# Designing a minibinder for Kyanoviridae peptide deformylase

Target, peptide deformylase from Kyanoviridae: MDLALKIVGETCLTEPSIVIDEITDDIINLSNKMKEKMVQWDGIGLAAPQVGHNIRLIVIRFSSGKIQEMINPRISWTSEVRKKSQEGCLSIPGETIWVERPSKVRVKFQTAEGEFRYWCLHKMDARVFLHEYDHLEGILMTDRL

Starting binder: QPDILDISDENPALAAEDRAVLRMLMKMRKDILARDPKSARGKAQLRLVDDAFDAFVNKLWDKYD

Computed backbone of the complex, before any changes:
Amino acid sequence: MDLALKIVGETCLTEPSIVIDEITDDIINLSNKMKEKMVQWDGIGLAAPQVGHNIRLIVIRFSSGKIQEMINPRISWTSEVRKKSQEGCLSIPGETIWVERPSKVRVKFQTAEGEFRYWCLHKMDARVFLHEYDHLEGILMTDRL
Amino acid sequence: QPDILDISDENPALAAEDRAVLRMLMKMRKDILARDPKSARGKAQLRLVDDAFDAFVNKLWDKYD
């Protein structure tokens, strides 16, 4: 199935996403398609709402080059230290804005294989994750001006 | 330091005793999943193990991060 990018104004981008109760073959296939589309669209992050699926699934190309799907990500902690940096969004073409975010985040998530991962993300990796996590909450970067 | 800190039994930066506890919790979870994961009892056992896992990881984050 080919995925279509959703653009600001479409309701799926402002609705909260639901927890994935079971990691089915459909979920795995969607995550792989999202990784392909993220690369094709020259993005470093993509959330399932951006492709019309309001489920808690994101994919990220981390600064290391690692491309990771993150199912049901949950934030356990964010740093008090915050940094302001420029962000863009595939769903808001042509916009680059300054957004203040925590510089570190501790996250738990599941892989496509169902394995739990416990990561502390720093710097740009933290920023990209928090940007994608906001999509799961129906929050766009322009909501954080 | 690395931009991602992975709290896992495979990370050699973690002490051996910490990795051993992580492996034990992973095994407990695997055993429950193999036995009866969808019953009320199995779901309750998974919550207990997952809560213990989360609590232990929080201690390790404070130790290593």
């Amino acid at each position: 199935m080919d995925l279509a990018l959703k653009i600001v104004g479409e309701t799926c981008l402002t609705e909260p996403s639901i927890v994935i109760d079971e990691i089915t073959d459909d979920i795995i296939n969607l995550s792989n398609k999202m990784k392909e589309k993220m690369v094709q669209w020259d993005g470093i992050g993509l959330a399932a709402p951006q492709v019309g699926h309001n489920i808690r699934l994101i994919v990220i190309r981390f600064s290391s080059g690692k491309i990771q799907e993150m199912i049901n990500p949950r934030i356990s902690w964010t740093s008090e230290v915050r940094k302001k940096s420029q962000e863009g969004c595939l769903s808001i073409p042509g916009e680059t804005i300054w957004v203040e975010r925590p510089s570190k985040v501790r996250v738990k998530f599941q892989t496509a294989e169902g394995e739990f991962r416990y990561w502390c993300l720093h710097k740009m990796d933290a920023r990209v994750f928090l940007h994608e996590y906001d999509h799961l909450e129906g929050i766009l970067m322009t909501d954080r001006l | 330091q690395p931009d991602i800190l992975d709290i896992s039994d495979e990370n050699p930066a973690l002490a051996a005793e910490d990795r051993a506890v992580l492996r034990m919790l992973m095994k407990m979870r695997k055993d429950i999943l193999a036995r009866d994961p969808k019953s009320a009892r199995g779901k309750a056992q998974l919550r207990l193990v997952d809560d213990a896992f989360d609590a232990f990881v929080n201690k390790l984050w404070d130790k290593y991060d």

All structures and binding outcomes here are computed predictions, untested by experiment.

## The binder's strand and second helix

Problem 1. What does Asp3→Leu/Asp6→Gly do to the starting binder?

Solution. It ranks about level, so the start remains the working design. The edited positions lose hydrogen bonds to target Ser63, His122 and Trp119. Binder Trp61 shifts onto target Trp119 and Cys120, which may compensate.

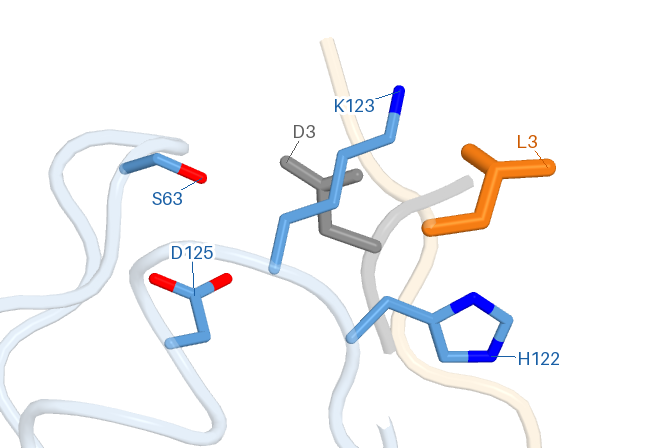
Asp3→Leu near target Ser63 and His122, with the old side chain gray, the new one orange and target residues blue. Each close-up shows one of several predicted models, with close polar atoms joined by dashes; a bond that most other predictions lack is treated as absent in the text.

Problem 2. How does Asn58→Glu/Trp61→Phe fare?

Solution. It far outperforms the start in silico and becomes the working design. Binder Asn58 only grazes target Ser76, whereas Glu58 hydrogen-bonds to it and forms a salt bridge with target Arg106. Binder Phe61 still rests against target Arg106 and Tyr118, exchanging Ser76 for Trp119 and Cys120. Both charge pairing and ring fit may contribute.

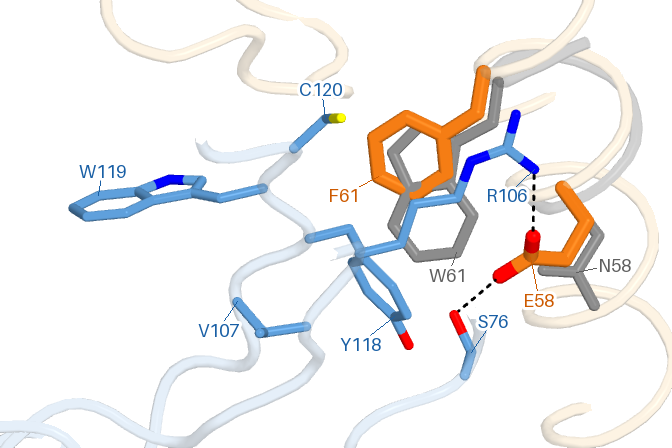
Asn58→Glu/Trp61→Phe among target Ser76, Arg106, Tyr118 and Trp119.

Problem 3. What follows from Asp3→Tyr/Phe61→Leu?

Solution. The variant ranks far lower than the working design. Binder Tyr3 lies against target His122 without the earlier backbone hydrogen bond. Binder Leu61 retains only target Arg106, suggesting that it cannot cover the surface a ring does.

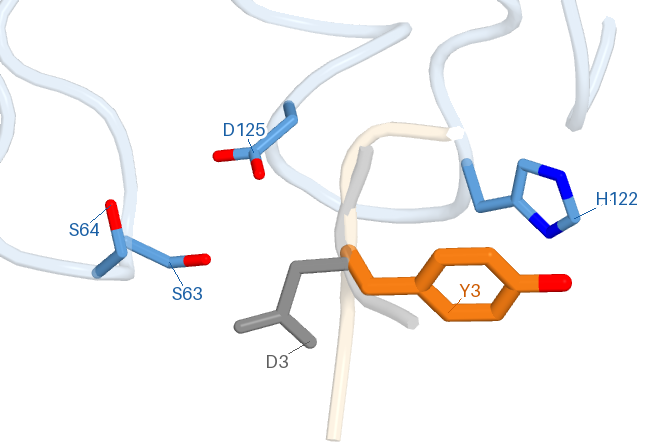
Asp3→Tyr near target Ser63, His122 and Asp125.

Problem 4. Where does Phe61→Ile/Asp62→Tyr rank?

Solution. Far lower. Like leucine, binder Ile61 loses target Tyr118, Trp119 and Cys120, while neutral Tyr62 gives up the salt bridge to target Arg106. Either loss could matter.

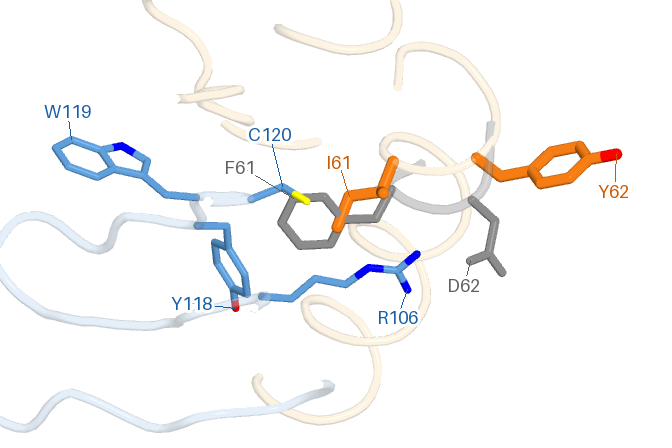
Phe61→Ile/Asp62→Tyr beside target Arg106 and Tyr118.

Problem 5. What happens with Ile4→Phe/Asp62→Lys?

Solution. This pair underperforms in silico. Binder Phe4 keeps target Trp119 and Leu121 but trades Phe62 for Lys66. Binder Lys62 replaces the salt bridge to target Arg106 with a nearby like charge, which is probably unfavorable.

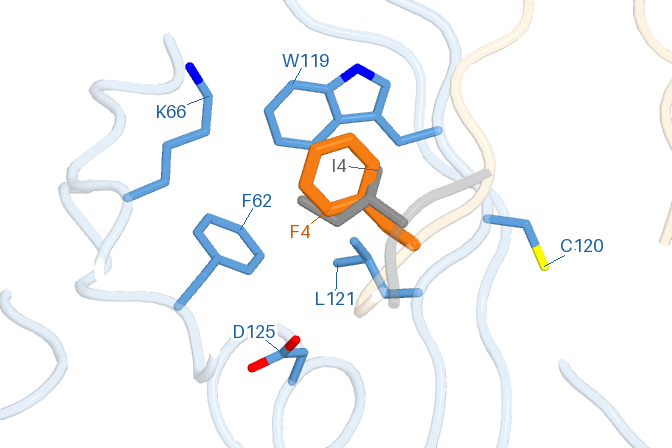
Ile4→Phe among target Phe62, Lys66, Trp119 and Leu121.

Problem 6. How does Ile4→Arg/Phe61→Ile compare?

Solution. It ranks far lower. The binder cannot be placed reliably, so its new contacts are unknown. Plausibly, a charge suits the hydrophobic patch of target Phe62, Trp119 and Leu121 poorly, compounding the loss of the binder's ring at 61.

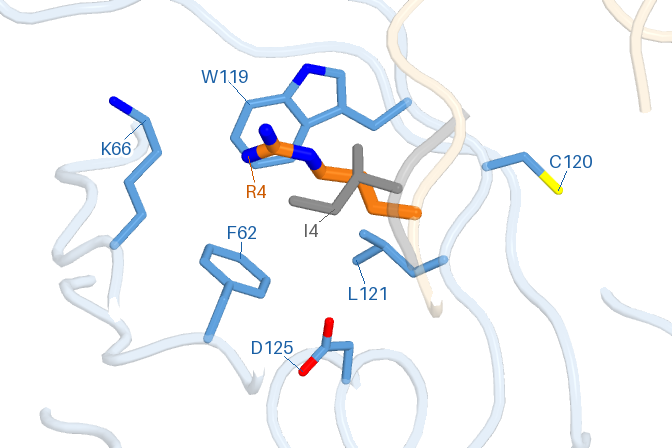
Ile4→Arg with target Phe62, Trp119 and Leu121.

Problem 7. What is the effect of Asp54→Ile/Phe61→Asn?

Solution. The design underperforms heavily in silico, and its modelled placement is too uncertain to read. Isoleucine cannot reproduce binder Asp54's salt bridge to target Lys108 or hydrogen bond to target Tyr118. Small, polar asparagine is also unlikely to replace the ring's packing.

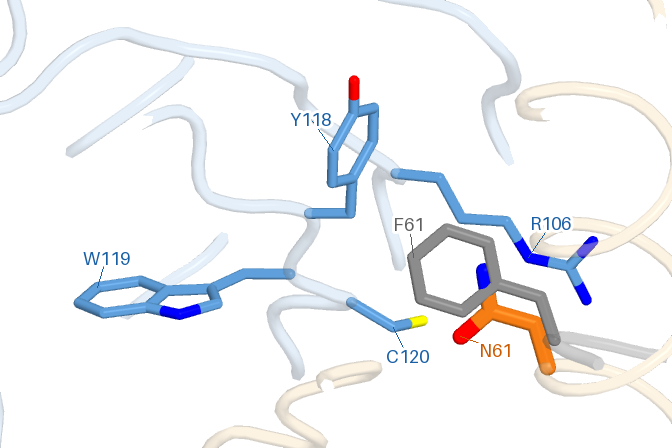
Phe61→Asn with target Arg106, Tyr118 and Trp119.

Problem 8. Where does Phe53→Tyr/Glu58→Lys place the binder?

Solution. It ranks lower. Either ring at binder position 53 meets target Tyr118, but Lys58 loses glutamate's bonds to target Ser76 and Arg106. Charge reversal is a plausible cause, though it is not tested alone.

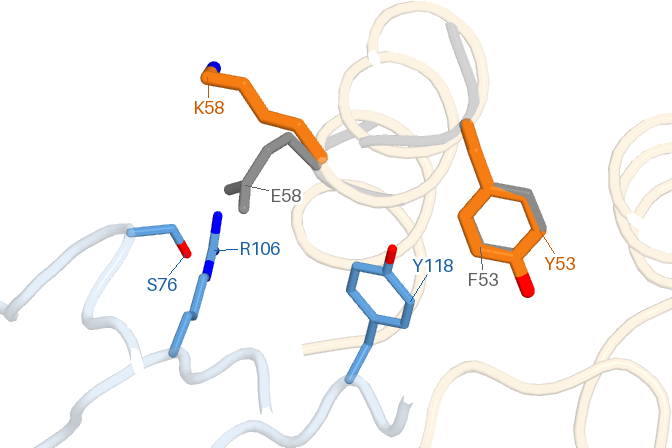
Phe53→Tyr/Glu58→Lys near target Ser76, Arg106 and Tyr118.

Problem 9. What comes of Leu5→Tyr/Val57→Tyr?

Solution. The result ranks far lower. Binder position 5 keeps its backbone bond to target Cys120, and 57 stays against target Tyr118. However, binder Asp3 and Ile7 lose backbone bonds to target His122 and Tyr118, and binder Asp65 loses a salt bridge to target Lys104. Added bulk may disturb the strand pairing.

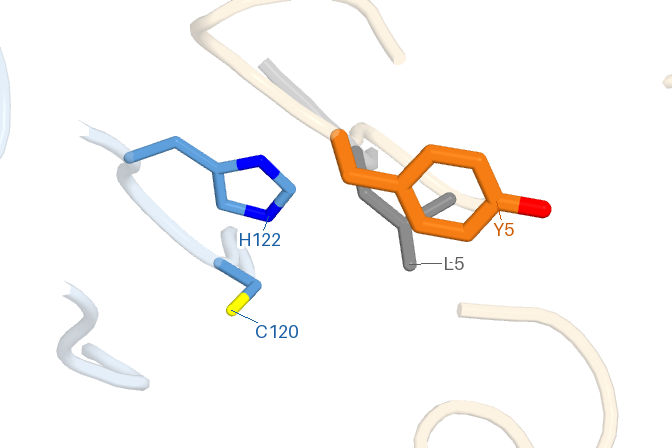
Leu5→Tyr beside target Cys120 and His122.

Problem 10. How does Asp6→Leu/Phe61→Trp perform?

Solution. It underperforms in silico by a wide margin. Both positions keep their packing partners, but binder Glu58 loses its bonds to target Ser76 and Arg106, while binder Asp65 gains a salt bridge to that arginine. The larger ring may unsettle its neighbors, although the strand edit could also contribute.

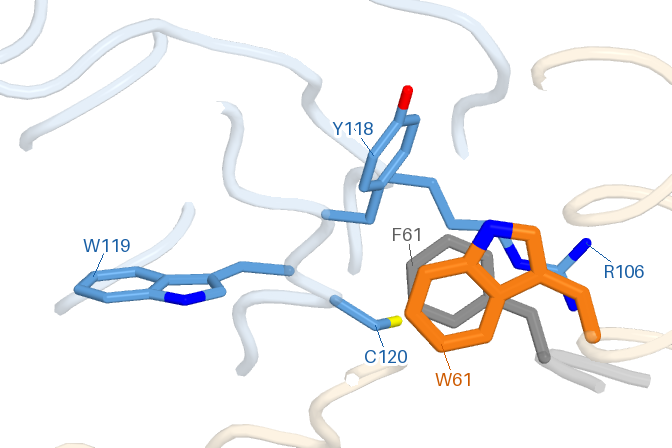
Phe61→Trp among target Arg106, Tyr118, Trp119 and Cys120.

Problem 11. What does Glu58→Ile/Phe61→Leu do?

Solution. This variant ranks far lower. Binder Ile58 cannot make glutamate's polar bonds, and Leu61 again reaches only target Arg106. Hydrophobic character alone seems insufficient here.

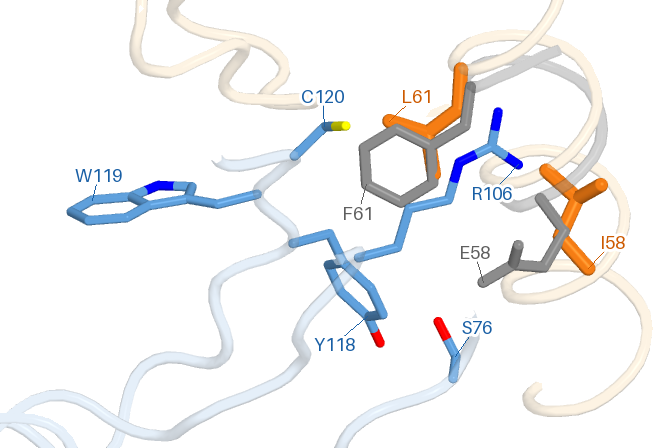
Glu58→Ile/Phe61→Leu near target Ser76, Arg106 and Tyr118.

## Along the target strand around Tyr118

Problem 12. How does Asp6→Glu/Lys27→Asn fare?

Solution. It ranks higher and becomes the working design. Binder Asp6 simply rests against target Trp119, whereas Glu6 adds a hydrogen bond to it and a salt bridge to target Arg117. Glutamate's extra reach may explain the gain. Binder position 27 has no lasting target contact either way, but its contribution cannot be excluded.

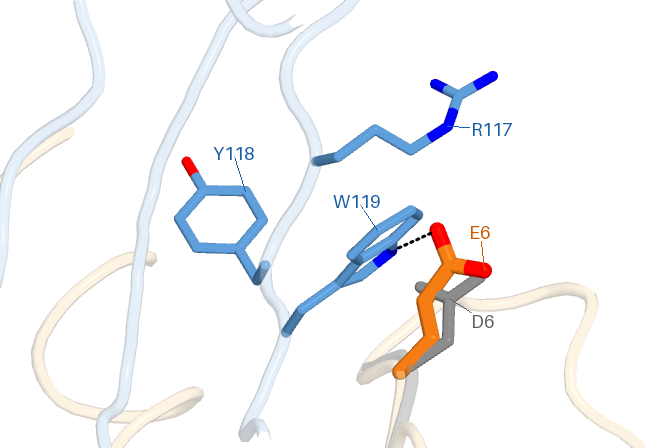
Asp6→Glu beside target Arg117 and Trp119.

Problem 13. What follows from Leu5→Tyr/Phe53→Met?

Solution. The pair outperforms the working design in silico and is carried forward. Binder Tyr5 keeps the backbone bond to target Cys120, and Met53 the packing against target Tyr118. Binder Arg29, Asp54 and Asp65 gain packing against target Phe116, Lys108 and Cys120, respectively, perhaps because flexible methionine lets the helices settle. Tyr5's presence here suggests that Val57→Tyr is the main liability in trial 9.

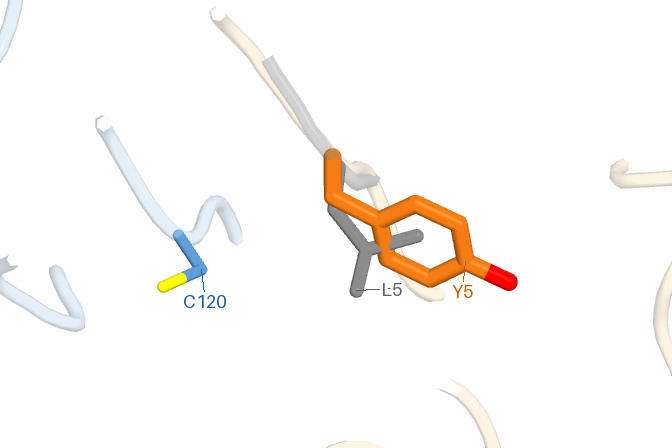
Leu5→Tyr beside target Cys120.

Problem 14. Where does Asp3→Tyr/Tyr5→Phe rank?

Solution. About level, leaving the working design unchanged. Binder Tyr3 loses the hydrogen bond to target Ser63 but removes a like charge near target Asp125 and lies against these and neighboring residues, possibly an even trade. Binder Phe5 preserves the backbone bond to target Cys120.

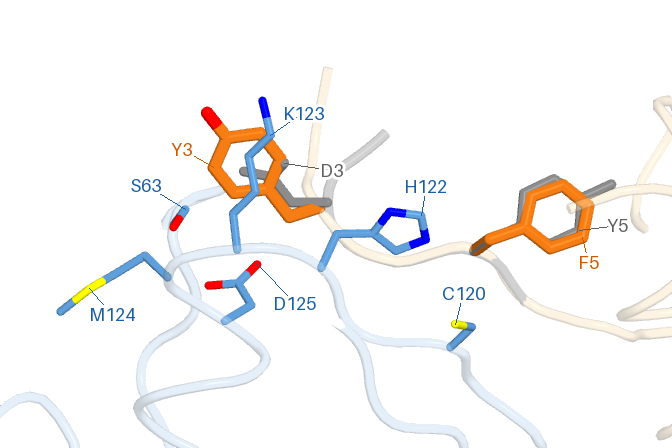
Asp3→Tyr/Tyr5→Phe near target Ser63, Cys120, His122 and Asp125.

## The binder's acidic side chains

Problem 15. What happens with Met53→Leu/Glu58→Tyr?

Solution. The variant underperforms in silico. Binder Leu53 still meets target Tyr118. Binder Tyr58 leans on target Ser76 and Tyr118, which may not repay the loss of glutamate's hydrogen bond and salt bridge.

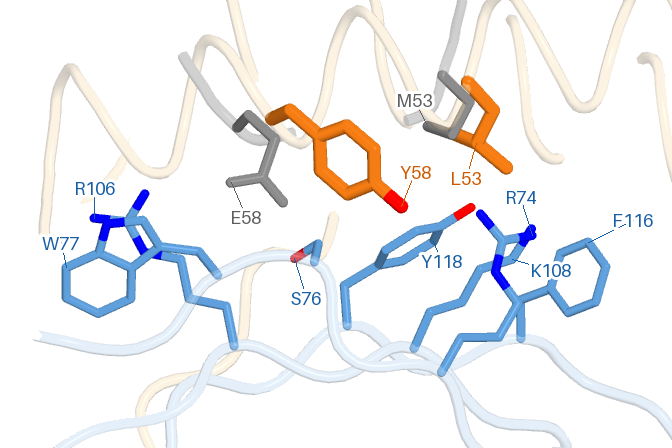
Met53→Leu/Glu58→Tyr among target Ser76, Arg106 and Tyr118.

Problem 16. How does Asp3→Glu/Arg29→Leu compare?

Solution. It ranks lower. Binder Glu3 loses the hydrogen bond to target Ser63 while remaining near the like charge of target Asp125. Binder Leu29 gives up arginine's contact with target Phe116. Either edit could be responsible.

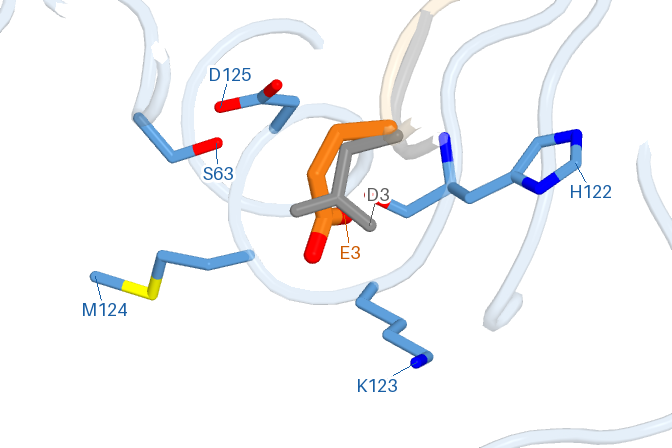
Asp3→Glu near target Ser63, Lys123 and Asp125.

Problem 17. What comes of Glu6→Met/Asp62→Lys?

Solution. In silico, it underperforms markedly. Binder Met6 stays against target Trp119 but loses the polar bonds to it and to target Arg117. Binder Lys62 no longer engages target Arg106. Removing acidic partners from both arginines probably explains the drop.

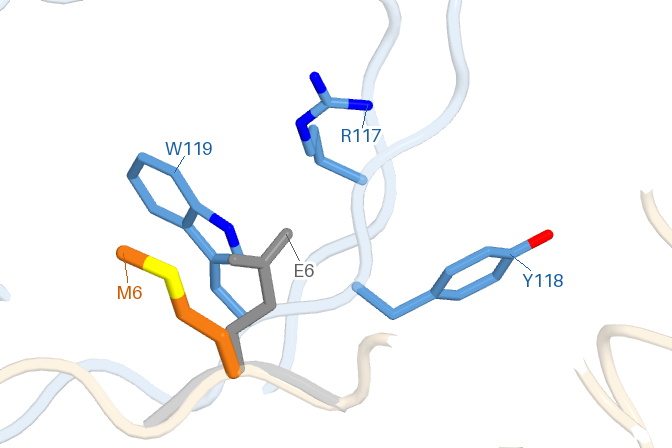
Glu6→Met beside target Arg117 and Trp119.

Problem 18. What is the effect of Glu58→Leu/Asp65→Ser?

Solution. The design ranks lower. Binder Leu58 merely brushes target Ser76 and cannot form the salt bridge to target Arg106. Binder Ser65 loses aspartate's packing against target Cys120 and hydrogen bond to target His122. Both sites may contribute.

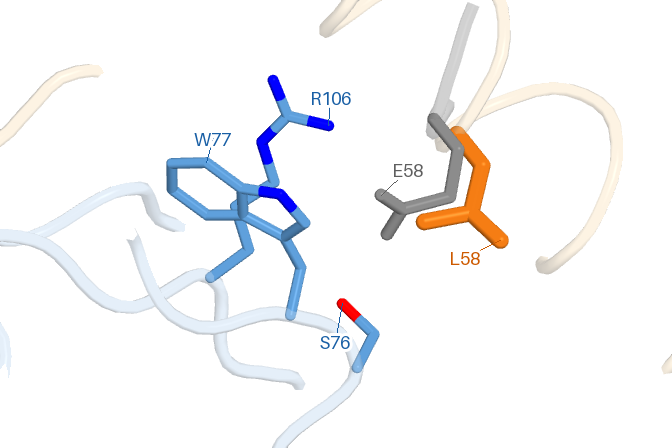
Glu58→Leu near target Ser76, Trp77 and Arg106.

## The whole interface

The best design comes from trial 13 and ranks far higher than the start, with a confidently predicted interface. It carries Leu5→Tyr/Asp6→Glu/Lys27→Asn/Phe53→Met/Asn58→Glu/Trp61→Phe.

Final binder: QPDIYEISDENPALAAEDRAVLRMLMNMRKDILARDPKSARGKAQLRLVDDAMDAFVEKLFDKYD

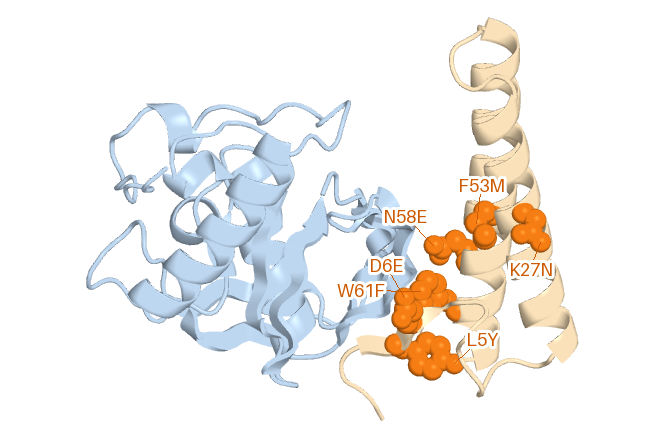
The final complex, with the target pale blue, the binder pale orange and side chains that differ from the start as orange spheres.

The predictions favor a binder whose backbone at positions 3, 5 and 7 pairs with target His122, Cys120 and Tyr118. Side chains at 3 and 5 have some latitude, while binder Ile4 suits the hydrophobic patch of target Phe62, Trp119 and Leu121. On the binder's second helix, they favor flexible Met53, compact Val57 and aromatic Phe61 around target Tyr118.

They also favor binder acids facing the target's basic residues: Glu6 opposite Arg117, Asp54 opposite Lys108, and Glu58 and Asp62 opposite Arg106. Binder Arg29 and Asp65 appear worth keeping too. Because the edits come in pairs, these preferences are inferences, but the predictions argue against neutralizing or reversing those acids, putting a charge at binder position 4, enlarging 57, or replacing Phe61 with an aliphatic, polar or larger side chain.